# Nanobody design against a Granulicatella sensory transduction regulator

The target was a sensory transduction regulator from Granulicatella.

Target sequence: MTAIIEQIDQLFKEKGLPLERRQAPDGNHIYTGVFSKPDAKPISFNIVIQDAEDIADFQIVYGELAYVTDYAKKPAVLEMLNELNMFKTGYYTAVLAGDGEIFAKCVSRIAKENVFPLYEMLVIGSNMSLALLPEIEKALA

Starting nanobody, numbered sequentially along its chain: QVQLVESGGGLVQAGGSLRLSCAASGSISNVYLMGWYRQAPGKQRELVAAILFDGKIIYADSVKGRFTLSRDNAKNTVYLQMNSLKPEDTAVYYCNVLRSREYWGQGTQVTVSS

Backbone model:
């Protein structure tokens, strides 16, 4: 297990994040979790981190923000997502998947000298995803 | 919301072949990974084969050359072609997909008799 992953495990423990980790077939590490707030639906997310010694690529995905079941709404949804991506998603991109799932993703990298930015991106992404829910609901109404 | 349903398992003689299918209720075209794991009684679940987001396919050493993983994105289906089956391949085979979250199928039994 690399120093980067050991540091991330320790950081998540210190922050009280109960994330489950497993190693993917490519050797990369997957963390899964759920972000919950009392008055909002739970938001599932995953983090995939490259198994690297010095600099690791990572992605964070916040999933199932909505499902668009009416195909006729697709053009309006894409325009709404384009606008959200211009002004509201910051480091993340909100995407409409082929089955109608709306999810948000970021891709970046961290170095062994300081893994704290991964935690910062997780905090940012969780807050961003929560803020997107009412915008998405309004656009789908 | 994605459900995975495995099929194609069964009883087969050693040296025979089976083709497993995993039908997903949602799109599999934008996944980080998808593939098959297996679990024999009293053992931990182990990798069989997985296809990654960049198209790379990884096989367990015990199945290389005998098993082939493929996908049909139009049908949202992943296939595992299992040739030259051995009694050691006997297990419950589980489909696994990581997309926005991780999904597992309920499993399909493969039994290889000598």
């Amino acid at each position: 297990m690399t120093a980067i992953i050991e540091q991330i495990d320790q950081l998540f423990k210190e922050k009280g994040l109960p994330l489950e980790r497993r190693q993917a077939p490519d050797g990369n590490h997957i963390y899964t979790g759920v972000f919950s707030k009392p008055d909002a639906k739970p938001i599932s997310f995953n983090i995939v981190i490259q198994d690297a010694e010095d600099i690791a690529d990572f992605q964070i995905v916040y999933g199932e923000l909505a499902y668009v079941t009416d195909y006729a709404k697709k053009p309006a949804v894409l325009e709404m997502l384009n606008e959200l991506n211009m002004f509201k998603t910051g480091y993340y991109t909100a995407v409409l998947a082929g089955d109608g799932e709306i999810f948000a993703k970021c891709v970046s990298r961290i170095a062994k000298e300081n893994v704290f930015p991964l935690y910062e991106m997780l905090v940012i992404g969780s807050n961003m995803s929560l803020a997107l829910l009412p915008e998405i609901e309004k656009a789908l109404a | 919301q994605v459900q995975l349903v495995e099929s194609g398992g069964g009883l087969v003689q050693a040296g025979g072949s089976l083709r497993l299918s995993c039908a997903a209720s949602g799109s599999i075209s934008n996944v980080y990974l998808m593939g098959w794991y297996r679990q024999a009684p009293g053992k931990q679940r182990e990798l069989v084969a997985a296809i990654l987001f960049d198209g790379k396919i990884i096989y367990a050493d015990s199945v290389k050359g005998r098993f082939t993983l493929s996908r049909d994105n139009a049908k949202n289906t992943v296939y595992l072609q299992m040739n030259s089956l051995k009694p050691e391949d006997t297990a419950v085979y589980y489909c696994n997909v990581l997309r926005s979250r991780e999904y597992w199928g309920q499993g399909t039994q493969v039994t290889v008799s000598s």

All structures and effects on binding were computed, and none was measured.

## Y to N at position 32 and R to Y at position 101

The starting nanobody served as the first template. Its Y32, in CDR1, hydrogen-bonded to target D26 and N28 and rested against V48. Its R101, in CDR3, touched target S44 and formed a salt bridge with E64.

Together, the edits were predicted to weaken binding greatly. The mutant could not be placed reliably on the target, so its contacts were unknown and neither edit could be singled out.

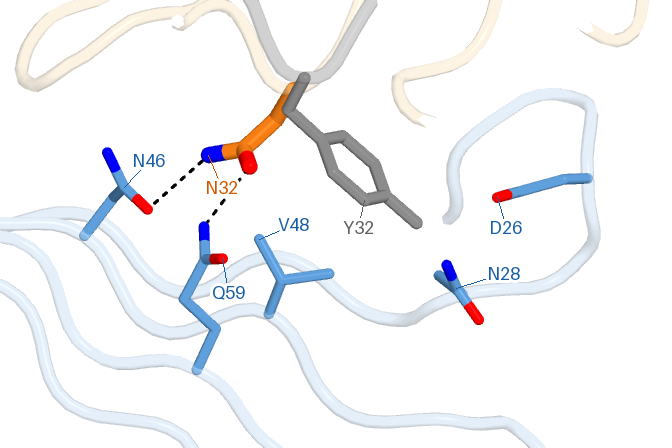
Y to N at position 32, with the old side chain in gray, the new one in orange, and target residues including D26, N28 and V48 in blue. In every panel, a dashed line is a polar contact in that particular model; the text counts only contacts that most of the models share.

## S to N at position 100 and E to V at position 102

In CDR3, S100 touched target G63 and hydrogen-bonded to target E101, with a backbone hydrogen bond to N46. Binder E102 formed a salt bridge with target R22.

Following these edits, the modelled complex was less stable. N100 lay against target S44, G63 and E64 without the old hydrogen bonds, and V102 only grazed R22 and T32. Binder R99 also lost its salt bridge to target D99. The polar losses probably outweighed new contacts made by CDR1.

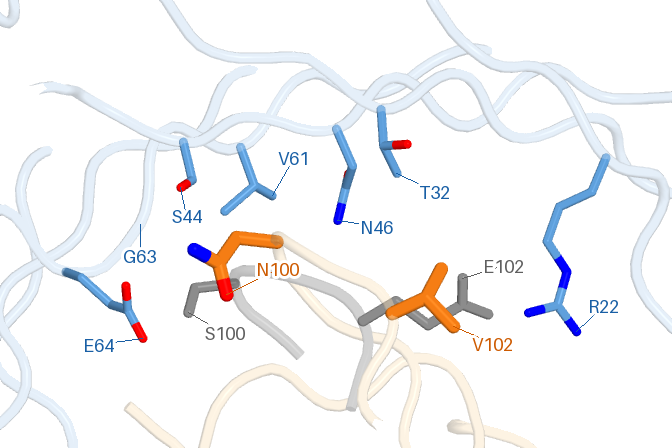
S to N at position 100 and E to V at position 102, near target R22, S44, N46 and E64.

## E to D at position 102

This edit shortened the acidic side chain that paired with target R22.

Its predicted effect on binding was favorable, and the mutant became the template. D102 kept the salt bridge. Aspartate may hold the charge in place with less flexibility, although the contacts themselves did not explain the gain.

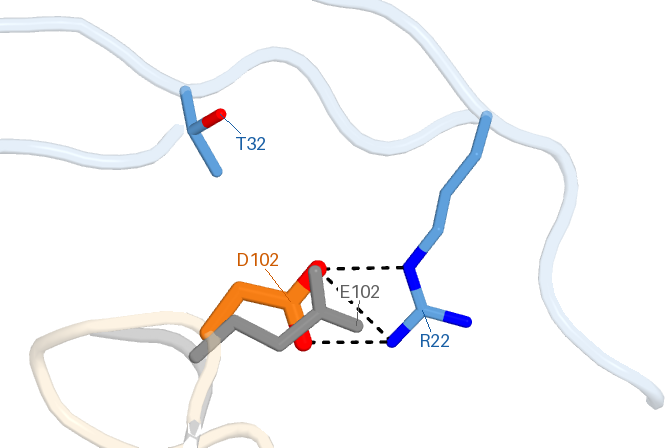
E to D at position 102, beside target R22 and T32.

## I to E at position 58 and D to E at position 102

Binder I58, in CDR2, leaned on target P25 and D26, while D102 paired with target R22.

As a result of these edits, predicted affinity fell sharply. E58 touched P25 but no longer D26, E102 kept the salt bridge, and binder A50 lost contact with P25. Undoing the aspartate edit probably contributed, and the effect of E58 was not isolated.

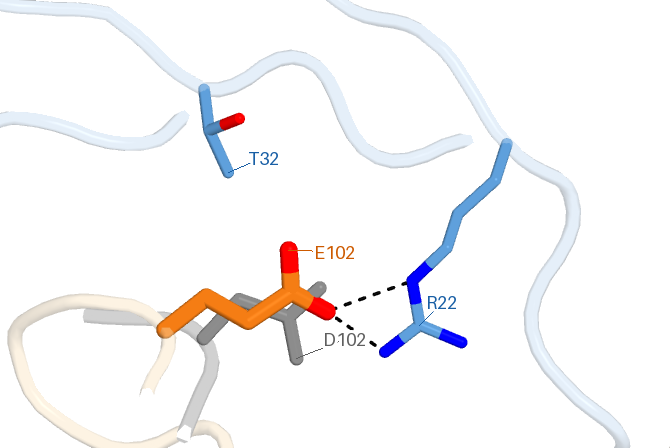
D to E at position 102, beside target R22 and T32.

## Y to Q at position 32 and Y to D at position 103

Binder Y32 hydrogen-bonded to target D26 and N28 and touched V48. Binder Y103, in CDR3, hydrogen-bonded to target E64.

Replacing both tyrosines weakened predicted binding. Q32 only brushed target V48 and Q59, and D103 found no lasting contact. Both shorter side chains probably failed to reach the old partners, though their separate costs were unknown.

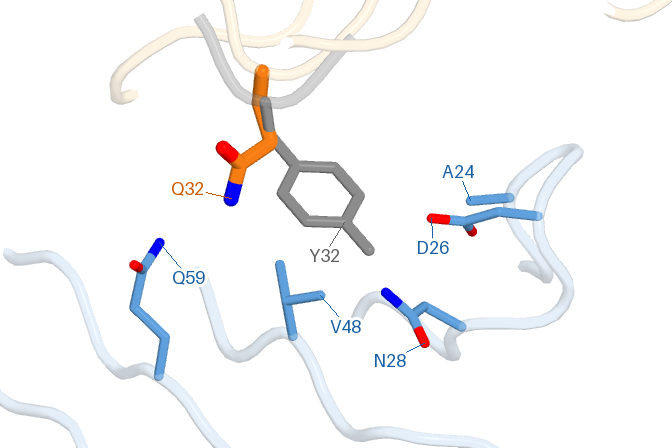
Y to Q at position 32, with target D26, N28, V48 and Q59.

## Y to F at position 32

This edit removed only the hydroxyl from the binder tyrosine that bonded to target D26 and N28 and lay against V48.

Following the edit, the modelled complex was much less stable. F32 still touched V48, and binder D102 gained contact with target T32, but the hydrogen bonds were gone. The hydroxyl therefore seemed important at this polar patch. The contacts did not explain why the mutant containing Q32 had suffered less.

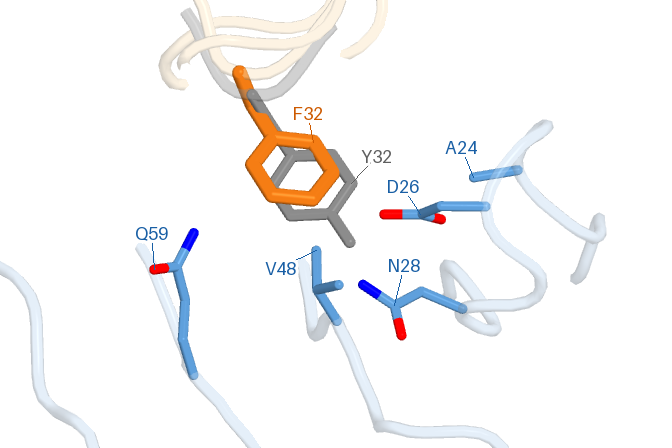
Y to F at position 32, with target D26, N28 and V48.

## N to K at position 96 and S to G at position 100

In CDR3, N96 hydrogen-bonded to target R22, and S100 to target N46 and E101.

The pair was computed to be strongly unfavorable for binding, and no dependable bound arrangement emerged. Lysine may have been repelled by R22, while glycine may have loosened the loop as well as removing a hydroxyl.

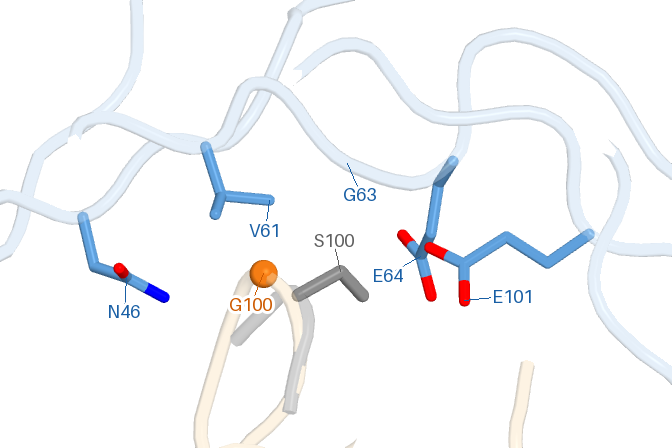
S to G at position 100, near target N46, G63 and E101.

## D to S at position 102

This edit put a small neutral side chain in place of the binder aspartate that paired with target R22.

As a result, expected affinity dropped steeply, and the nanobody's placement became uncertain. Read with the aspartate, glutamate and valine mutants, this suggested that position 102 needed a negative charge opposite the arginine.

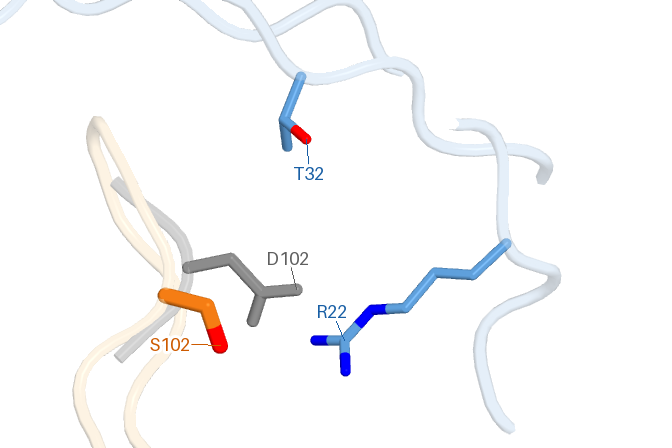
D to S at position 102, beside target R22 and T32.

## L to E at position 98 and R to K at position 101

Binder L98, in CDR3, sat against target I30. Binder R101 touched target S44 and E64 and formed a salt bridge with the latter.

These edits greatly weakened predicted binding and left no trustworthy model of the complex. Since lysine preserved the charge at position 101, a carboxylate beside hydrophobic I30 was a plausible cause, but the edits were not tested apart.

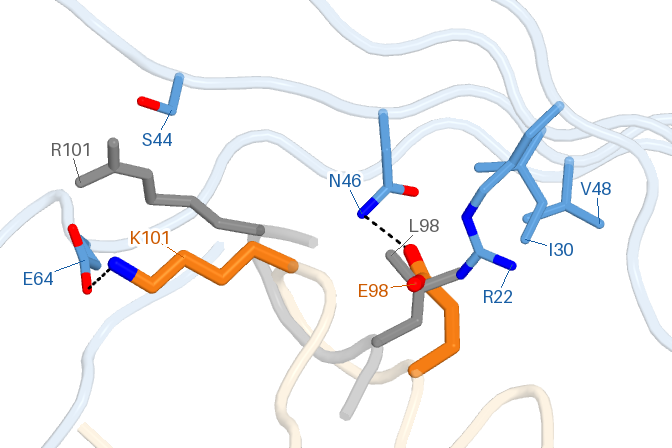
L to E at position 98 and R to K at position 101, with target I30, S44 and E64.

## L to R at position 52 and R to Y at position 101

Binder L52, in CDR2, rested against target D26, while R101 engaged target S44 and E64.

Following the edits, the complex was predicted to be less stable. R52 added a salt bridge to D26, and binder L33 gained contact with target P25, but Y101 retained only S44. The new charge pair may not have made up for losing the one with E64.

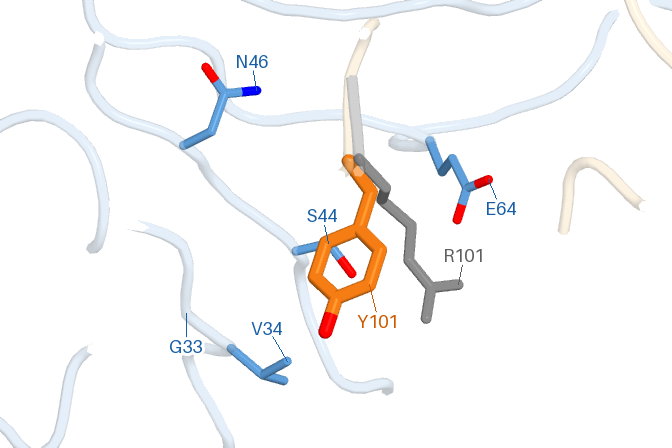
R to Y at position 101, near target S44, N46 and E64.

## L to G at position 98 and R to K at position 99

L98 made hydrophobic contact with target I30. Its CDR3 neighbor R99 had a backbone hydrogen bond to target N46 and salt bridges to target D99 and E101.

The computed effect was highly unfavorable for binding, and the mutant had no reliable position on the target. Glycine would remove the side chain facing I30 and could make CDR3 more flexible, though this mutant could not separate that from the effect of lysine.

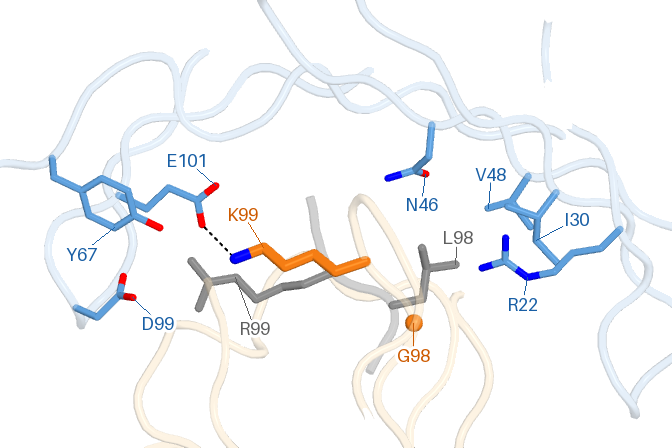
L to G at position 98 and R to K at position 99, with target I30, N46, D99 and E101.

## L to H at position 52

This edit replaced the binder leucine lying against target D26 with a polar ring.

Predicted affinity decreased greatly as a result. H52 kept the contact and added a hydrogen bond to D26. Elsewhere, binder L33 reached target A24 and binder R101 bonded to target S44, but framework Y37 lost its hydrogen bond to target R22. The ring may have shifted the nanobody, although these changes did not readily explain so large a loss.

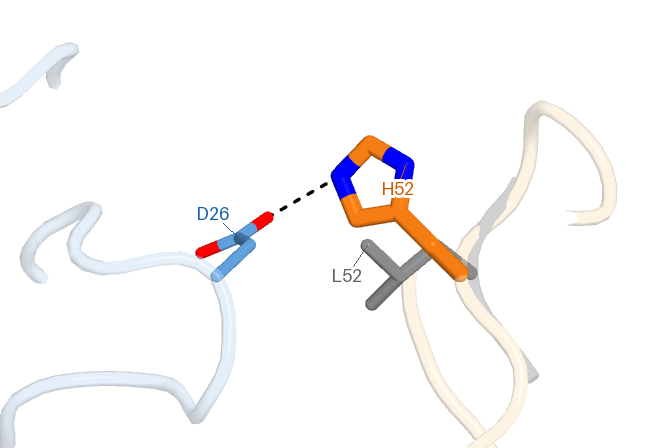
L to H at position 52, beside target D26.

## S to T at position 27 and A to N at position 50

Binder S27, in CDR1, touched target D99, and A50, in CDR2, touched target P25.

Enlarging both side chains weakened modelled binding severely. T27 and N50 kept the same partners, so the contacts offered no explanation. One possibility was that a larger, polar amide fitted poorly against the proline.

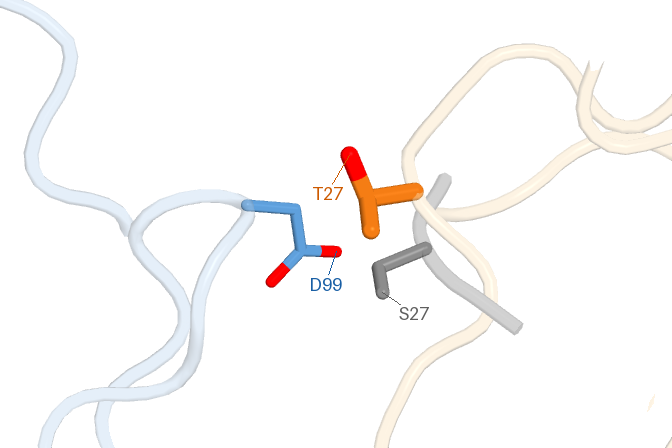
S to T at position 27, beside target D99.

## L to F at position 33 and R to K at position 99

Binder L33, in CDR1, only skimmed target R22, A24, P25 and I30. Binder R99 had its backbone bond to target N46 and paired with target D99 and E101.

Following these edits, the modelled complex was more stable, and both were carried into the template. F33 settled against A24, P25 and I30, while K99 kept the N46 bond and the D99 salt bridge but lost the one to E101. The larger ring probably filled the hydrophobic patch better, though neither edit was tested alone. Lysine's acceptance here also pointed to G98 as the likelier problem in the earlier K99 mutant.

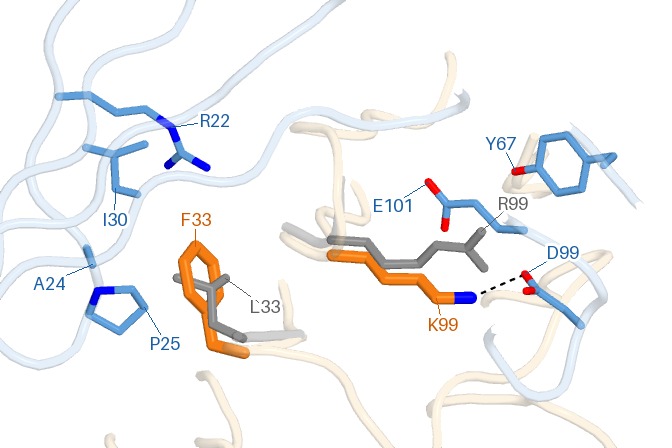
L to F at position 33 and R to K at position 99, with target A24, P25, I30, D99 and E101.

## S to H at position 27

This edit placed a ring where the binder serine touched target D99.

Its predicted effect was roughly neutral for binding, and the template kept serine. H27 touched the same residue, suggesting that there was room for more bulk but little to gain from it.

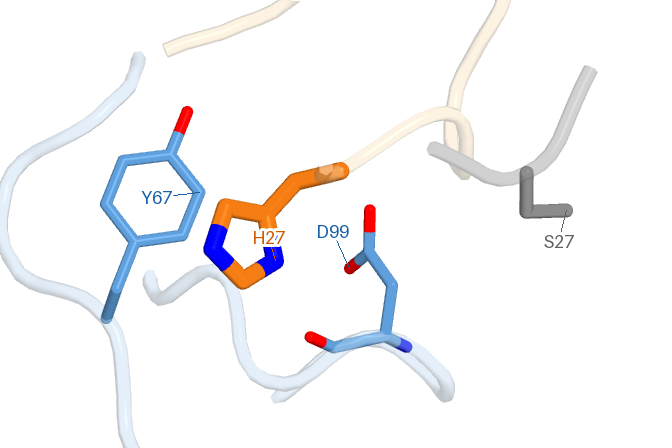
S to H at position 27, near target Y67 and D99, with the old binder overlaid on the new pose.

## I to Q at position 28 and I to E at position 58

Binder I28, in CDR1, had no consistent target contact, while I58 lay against target P25 and D26.

As a result of these edits, predicted affinity increased, and the mutant became the template. Q28 made a backbone hydrogen bond to target D99, and E58 kept only P25. Nearby, binder S27 bonded to target E101, S29 gained a backbone bond to target D99, and N30 met target V61. Glutamine may have helped CDR1 settle closer to the target. E58 had now appeared in both a losing and a winning pair, so its own contribution remained unclear.

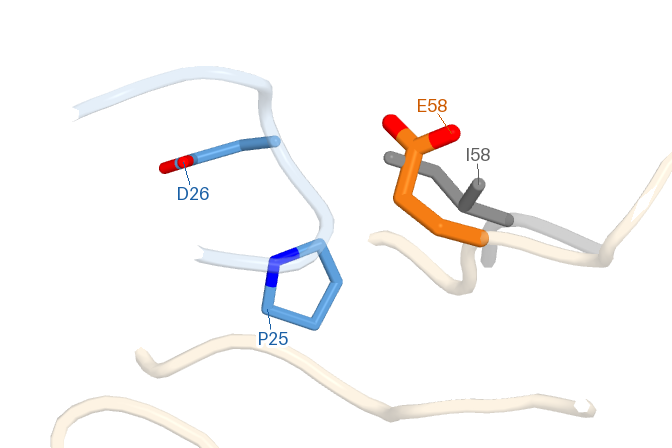
I to E at position 58, beside target P25 and D26.

## The design with Q28, F33, E58, K99 and D102

This last template was the best design overall and was predicted to bind far better than the starting nanobody.

Final sequence: QVQLVESGGGLVQAGGSLRLSCAASGSQSNVYFMGWYRQAPGKQRELVAAILFDGKIEYADSVKGRFTLSRDNAKNTVYLQMNSLKPEDTAVYYCNVLKSRDYWGQGTQVTVSS

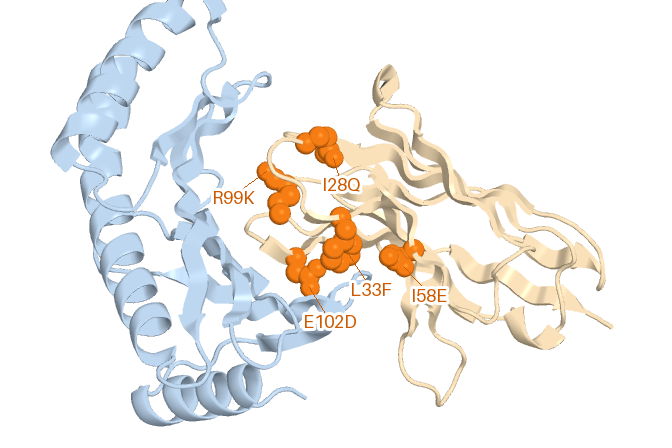
The whole final complex, with the target in pale blue, the binder in pale orange and the side chains that differ from the start as orange spheres.

## What the target wanted from a binder

The clearest predicted preferences came from single edits. They favored an acid at binder position 102 opposite target R22, with aspartate ahead of glutamate, and tyrosine at position 32 to hydrogen-bond with target D26 and N28. They also favored leucine over histidine at position 52, against target D26.

Paired edits gave less certain guidance. The predictions favored hydrophobic F33 and L98 over the target patch formed by A24, P25 and I30, with a small A50 beside P25. In CDR3 they favored keeping neutral N96 near target R22, a positive side chain at position 99 near target D99 and E101, and S100, R101 and Y103 along target S44, G63 and E64. Polar Q28, introduced with E58, accompanied closer hydrogen bonding between CDR1 and target D99 and E101.

The predictions argued against removing the binder's charge at position 102 or its hydroxyl at position 32 and, more tentatively, against lysine at 96, an acid at 98 or glycine at 98 or 100. An added polar contact was not enough by itself, since both mutants that gained one from position 52 to target D26 were predicted to bind more weakly.